# Side chain by side chain: a minibinder for ribonuclease VapC

The target is ribonuclease VapC from Thermoprotei.

Target sequence: MYRKWIYVDVNVLYYFFTAHPEYGEGSRELIKKYAGRLATSALTAWLLYVLTRNEGIVEATRDLTTLLPLDVEVLNKAKRLNKPRDFEDRIHLATMQIYGIDTILSNDGDFDEAGVQRIAPRRKGE

Starting minibinder sequence: ETKEEKQKKLAKGEDLDNFEEIYEPNEAVIYKDENGNYYLKAKDSPFVLVLTKEEAEEYIKQLKKQ

A model of the two together, with the target as the first chain:
Amino acid sequence: MYRKWIYVDVNVLYYFFTAHPEYGEGSRELIKKYAGRLATSALTAWLLYVLTRNEGIVEATRDLTTLLPLDVEVLNKAKRLNKPRDFEDRIHLATMQIYGIDTILSNDGDFDEAGVQRIAPRRKGE
Amino acid sequence: ETKEEKQKKLAKGEDLDNFEEIYEPNEAVIYKDENGNYYLKAKDSPFVLVLTKEEAEEYIKQLKKQ
């Protein structure tokens, strides 16, 4: 297993795929900067489908990232975590911990108190 | 043709060359095909998002406010 993965949150991928007016450019820059090193959860691919109702987004996510499994072990670990407050975010954090990933690309500031390094997409004009 | 096969053609631009380009912001292009379907391709994305007409109009409206 190669230890230099960078985890990408659903919001950064969503902003990239939809060319979000404020964060799309910043998200594209991060995706390109870390191309070849991105990992995320299988949950992320499902959530992107829910958000866009476009089934092909699962394949696109697999093209850009390594999809890491979501199973009972991940869910049980996420239940035991105290932060972030949101259970979905704790699933992301649990996945990162299992795979030894310490950096997340995310626009969600709740990861700042979760013991990982967060890199946010820049806002347009910044 | 499966949905996956169609998406791969769209991502490569094979079908998009035949569609009408209706809006081209810096970070994306929005297209319309002959059947009235709308599409968004973000810059550098391997994926073409299928939009409703209402979604396409809202994206264009939001991008013009930039």
């Amino acid at each position: 297993m190669y230890r230099k993965w960078i985890y990408v949150d659903v919001n950064v991928l969503y902003y990239f795929f939809t060319a979000h007016p404020e964060y799309g450019e910043g998200s594209r820059e991060l995706i390109k900067k870390y191309a070849g090193r991105l990992a995320t959860s299988a949950l992320t691919a499902w959530l992107l489908y829910v958000l866009t109702r476009n089934e092909g987004i699962v394949e696109a996510t697999r093209d850009l990232t390594t999809l890491l499994p979501l199973d009972v072990e991940v869910l049980n670990k996420a239940k035991r975590l105290n932060k972030p407050r949101d259970f979905e975010d704790r699933i992301h954090l649990a996945t990162m911990q299992i795979y030894g990933i310490d950096t997340i690309l995310s626009n969600d500031g709740d990861f700042d108190e979760a013991g990982v390094q967060r890199i946010a997409p820049r806002r347009k004009g910044e | 043709e499966t949905k996956e096969e169609k998406q791969k053609k769209l991502a490569k631009g094979e079908d998009l060359d035949n569609f009408e380009e209706i809006y081209e912001p810096n970070e994306a292009v929005i297209y319309k095909d002959e059947n009235g379907n709308y599409y968004l391709k973000a810059k550098d994305s391997p994926f073409v998002l299928v939009l409703t007409k209402e979604e396409a109009e809202e994206y264009i409206k939001q991008l013009k406010k930039q």

All structures and binding effects described here come from computation, and none has been measured.

## 1. Q66V

Q66V, at the binder's last residue, is predicted to bind worse than the starting design. The glutamine rests against target P21 and hydrogen-bonds to target K124. A valine side chain cannot form hydrogen bonds, which may matter, but the variant has no reliable modelled placement in which to check. The starting design remains the running best.

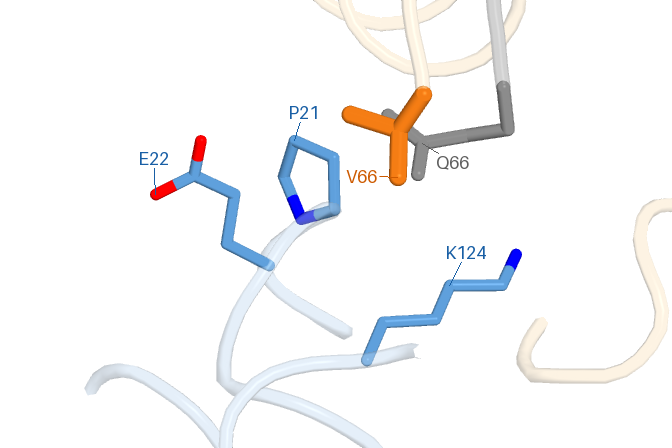
Q66V beside target P21, E22 and K124, with the old side chain in gray, the new one in orange and target residues in blue. Each close-up shows one of several predicted models, with close polar atoms joined by dashes; the text goes by what most predictions agree on, which may be fewer bonds.

## 2. E27F

The loop substitution E27F ranks far higher. The glutamate forms a salt bridge with target R28, but it also presses against target E25, another negative charge. Phenylalanine lies against target A19, G24 and E25, and binder K43 gains a backbone hydrogen bond to target R28.

Removing the repulsion and covering this patch with a ring is probably worth more than the lost salt bridge. E27F is carried forward.

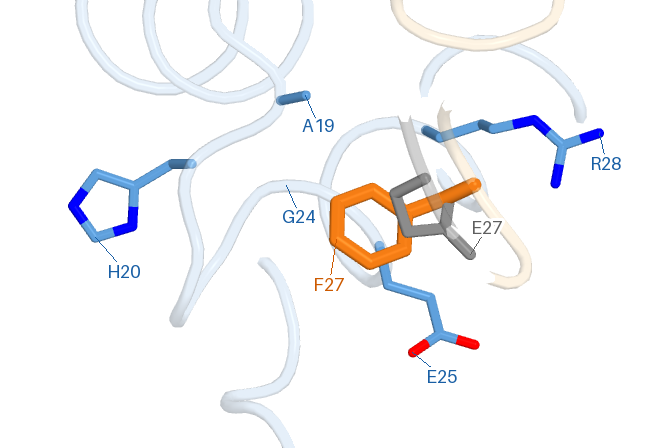
E27F among target A19, H20, G24, E25 and R28.

## 3. S45M

S45M, in a binder loop, is strongly disfavored by the calculation. The small serine sits directly against target F16, whereas the methionine variant cannot be placed on the target with confidence. Methionine often suits aromatic neighbors, so the likely problem is a lack of room.

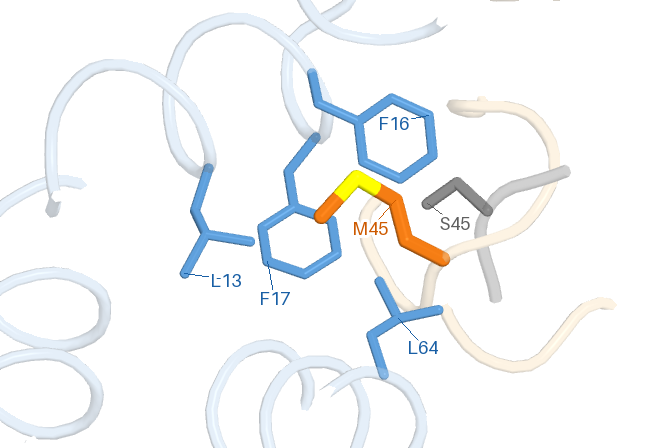
S45M laid onto the earlier design's pose, near target L13, F16, F17 and L64.

## 4. P46S

One residue along, P46S ranks about level with the running best. Proline makes nonpolar contact with A60 and L64 on a target helix, while serine hydrogen-bonds to target D63 instead. The two interactions seem to be a roughly even trade, and proline stays.

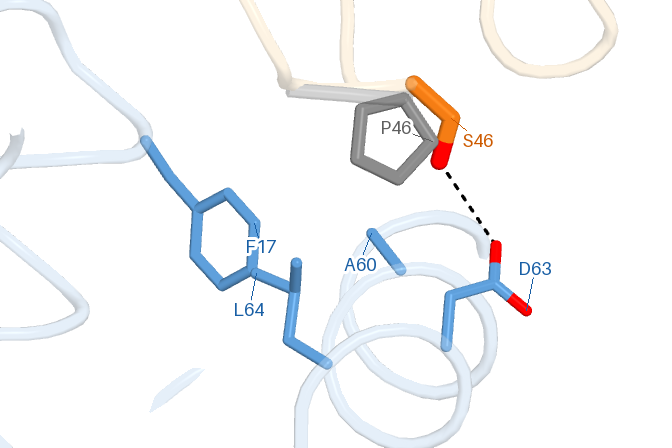
P46S with target F17, A60, D63 and L64.

## 5. A42L

A42L, on the binder's third strand, is predicted to bind far worse. Alanine touches target F16 with just a methyl group, and with leucine no dependable binding arrangement emerges. The strand may lie too close to the target to accept a larger side chain.

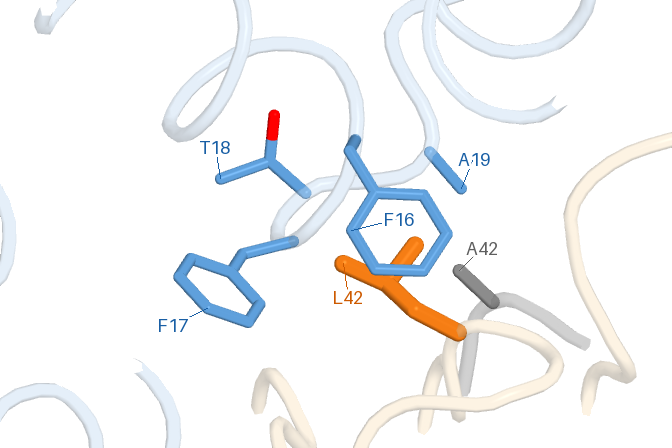
A42L superimposed on the earlier design's pose, beside target F16, F17, T18 and A19.

## 6. Q7L and Q66I

Pairing Q7L in the first helix with Q66I at the C-terminus has a large negative predicted effect. In the running best, binder Q7 contacts target N54 and binder Q66 only grazes target K124. Both substitutions replace a polar amide with a hydrocarbon, but the variant's position on the target is uncertain, and the loss cannot be assigned to either one.

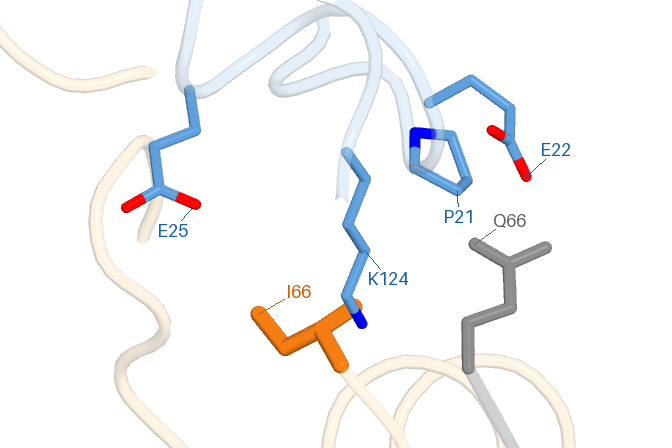
Q66I laid onto the earlier design's pose, with target P21, E22, E25 and K124.

## 7. S45A

The loop variant S45A outperforms the running best in silico. Where serine touches target F16, alanine touches both F16 and F17, and binder A42 also reaches target F17.

Dropping the hydroxyl plausibly lets the loop settle against these aromatic residues. Together with the methionine result, this suggests a site suited to something both small and nonpolar. S45A joins E27F in the running best.

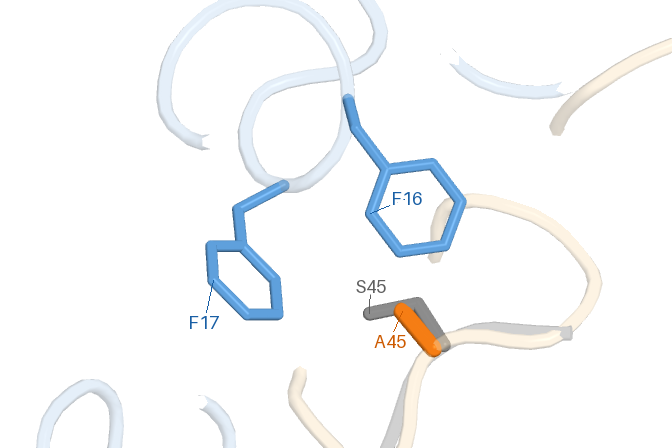
S45A next to target F16 and F17.

## 8. F27E

F27E, which restores the starting residue, ranks far lower. Glutamate recovers its salt bridge with target R28, but again sits near the like charge of target E25 and gives up the ring's contacts with target A19 and G24. Binder K43 also loses its backbone hydrogen bond to target R28. A salt bridge is best judged together with the other charges around it.

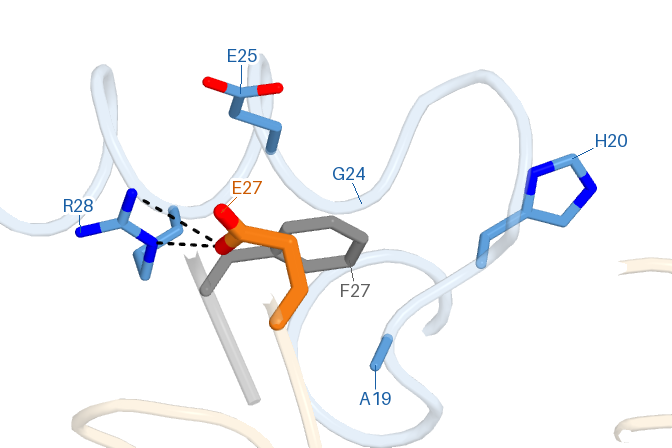
F27E with target A19, H20, G24, E25 and R28.

## 9. L40Y

On the third strand, L40Y is predicted to bind much worse. Leucine lies against target A19, and the tyrosine variant yields no trustworthy model of the complex. A longer, rigid side chain with a polar tip may fit poorly here, though there are no reliable new contacts to confirm it.

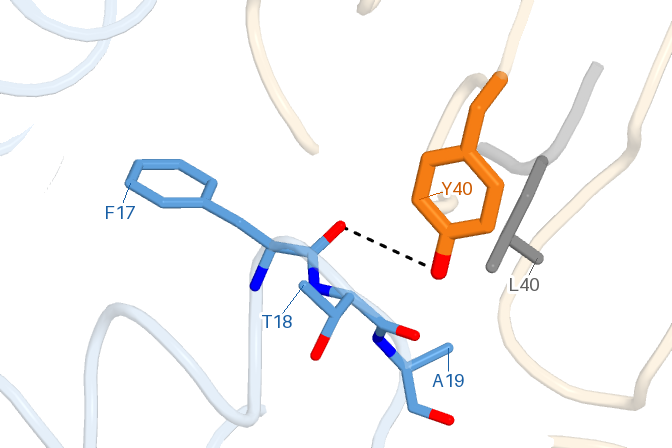
L40Y near target F17, T18 and A19.

## 10. D44E and Y59T

The combination of D44E in a loop and Y59T in the second helix is heavily disfavored by the calculation. Binder D44 forms a salt bridge with target R28 and touches target K32. Binder Y59 hydrogen-bonds to the backbone of target A19 and rests against A19 and P21.

Glutamate keeps the charge but holds it farther out, while threonine lacks tyrosine's reach. Either could be harmful, and this variant, whose placement is unresolved, does not separate them.

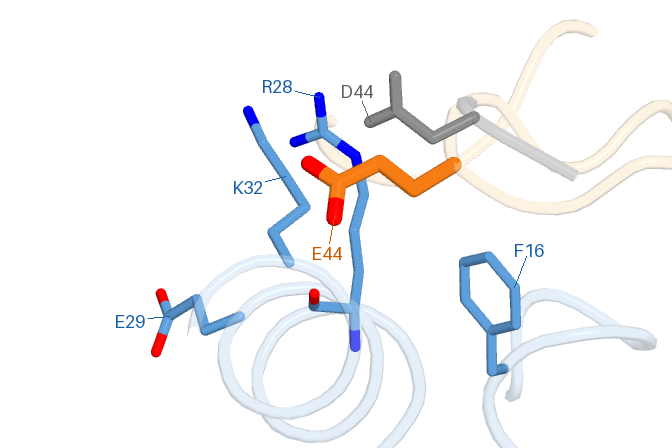
D44E overlaid on the earlier design's pose, with target F16, R28, E29 and K32.

## 11. D44W

D44W underperforms in silico by a wide margin. Tryptophan contacts target F16, A19 and R28 and hydrogen-bonds to the F16 backbone. However, the aspartate's salt bridge with target R28 and contact with target K32 disappear, and binder F27 loses touch with target G24. The new packing apparently cannot replace a negative charge beside two basic residues.

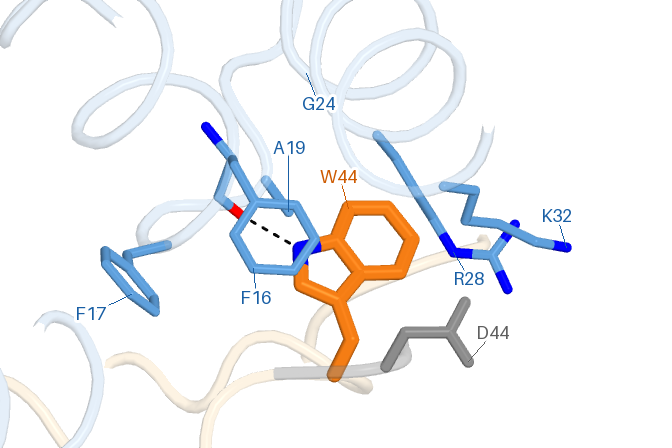
D44W among target F16, F17, A19, G24, R28 and K32.

## 12. P46F

The predicted effect of P46F is negative. Phenylalanine leaves proline's partners, target A60 and L64, and lies against target D63. Unlike serine, it offers that carboxylate no hydrogen bond, so the lost packing probably goes uncompensated. A new hydrogen bond from binder N26 to target E25 does not rescue the variant.

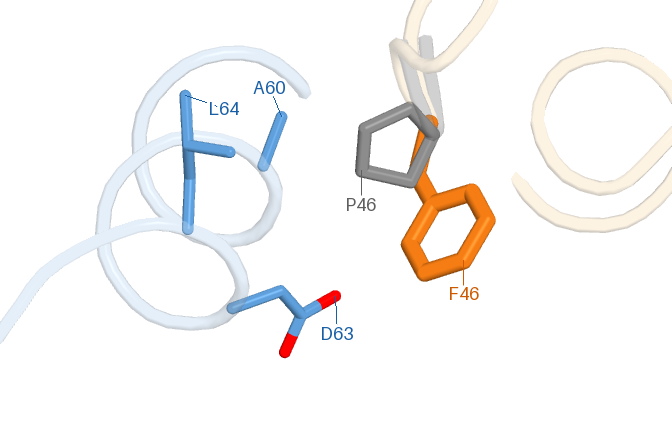
P46F beside target A60, D63 and L64.

## 13. L63Y

L63Y, in the second helix, is predicted to bind better. Tyrosine keeps leucine's contact with target P21 and adds a hydrogen bond to the backbone of target A19, along with a backbone hydrogen bond to target K124.

Its neighbors adjust: binder Y59 moves its hydrogen bond from the backbone of target A19 to that of T18, and binder Q62 gains a backbone hydrogen bond to target K124. Tyrosine likely suits this target loop because its ring can cover proline while its hydroxyl reaches exposed backbone. L63Y is carried forward.

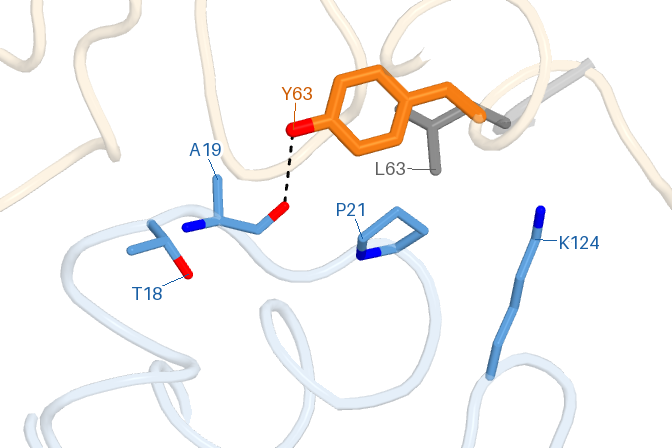
L63Y with target T18, A19, P21 and K124.

## 14. Y63D

At the same position, Y63D ranks far lower. Aspartate still touches target P21 and forms a salt bridge with target K124, but the hydrogen bond to the target A19 backbone is gone, as is the one from binder Y59 to target T18. Those bonds and the ring's broad surface appear to matter more than the added charge pair.

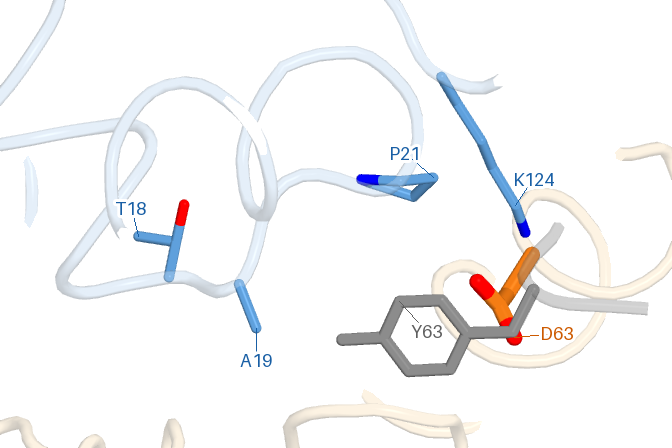
Y63D near target T18, A19, P21 and K124.

## 15. Q7S and K8R

Together, Q7S and K8R in the first helix are favored by the calculation. Beforehand, binder Q7 brushes target N54 and G56, and binder K8 forms a salt bridge with target E59. Neither new residue keeps a consistent contact with the target, although binder A42 gains one with target F16.

The contacts do not readily explain the improvement, and neither substitution can be credited alone. Both enter the running best.

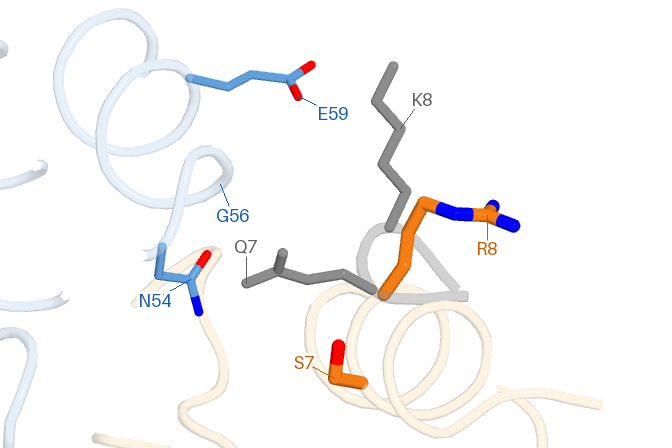
Q7S and K8R with target N54, G56 and E59.

## 16. P46N

P46N leaves predicted binding about unchanged. Like serine, asparagine exchanges proline's contacts with target A60 and L64 for a hydrogen bond to target D63. Elsewhere, binder V48 gains a backbone hydrogen bond to target N54 while binder K43 loses one to target R28. The changes seem to cancel, and proline is kept.

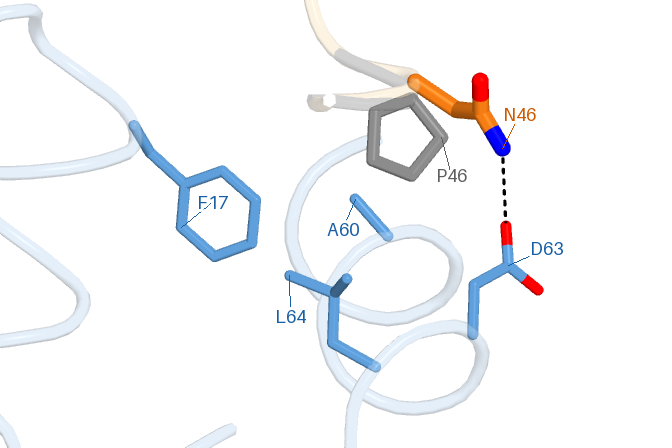
P46N alongside target F17, A60, D63 and L64.

## 17. A42E

The strand substitution A42E is predicted to bind far worse. Glutamate keeps alanine's contact with target F16, reaches target A19 and forms a salt bridge with target R28. Meanwhile, binder K43 loses both its packing and its backbone hydrogen bond with that arginine. As with leucine, size may be the problem, perhaps compounded by placing a charge against a nonpolar patch.

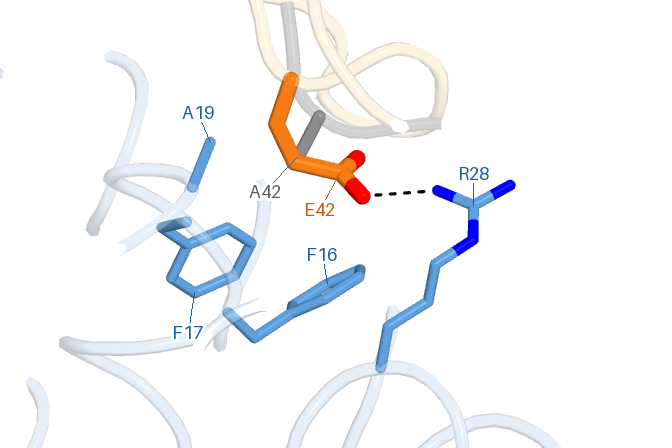
A42E among target F16, F17, A19 and R28.

## The best design overall

Variant 15 is the best of the series. It carries Q7S, K8R, E27F, S45A and L63Y, ranks far higher than the starting design, and has a confidently predicted interface.

Final sequence: ETKEEKSRKLAKGEDLDNFEEIYEPNFAVIYKDENGNYYLKAKDAPFVLVLTKEEAEEYIKQYKKQ

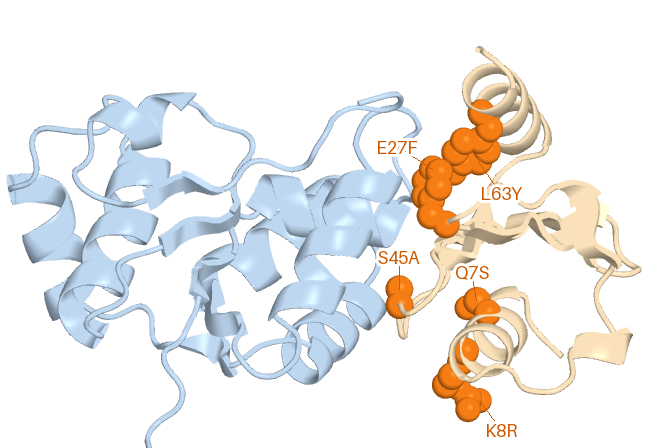
The final complex, with the target in pale blue, the binder in pale orange and side chains that differ from the start as orange spheres.

## What this target wants from a binder

Along target F16 to A19, the predictions favor a close nonpolar fit: alanine at binder positions 42 and 45, and leucine at 40. Every larger replacement tried at these positions is strongly disfavored. Binder F47 extends the interface across target F17, N54, G56, I57 and A60, although no variant tests it.

The predictions also favor aromatic residues at two sites: phenylalanine at binder position 27, against target A19, G24 and E25, and tyrosine at 63, against target P21 and the nearby backbone. Binder Y59 plays a similar role in the model, but is never changed on its own.

Negative charge is favored at binder position 44, where aspartate pairs with target R28 and K32. Acidic residues are best avoided at 27, 42 and 63, where each forms a modelled salt bridge and still ranks far lower.

Binder position 46 is more tolerant, accepting proline or a small polar partner for target D63, while phenylalanine is disfavored. At the binder's ends, the calculations prefer glutamine to valine at 66, and favor S7 and R8 as a pair for reasons the contacts leave open.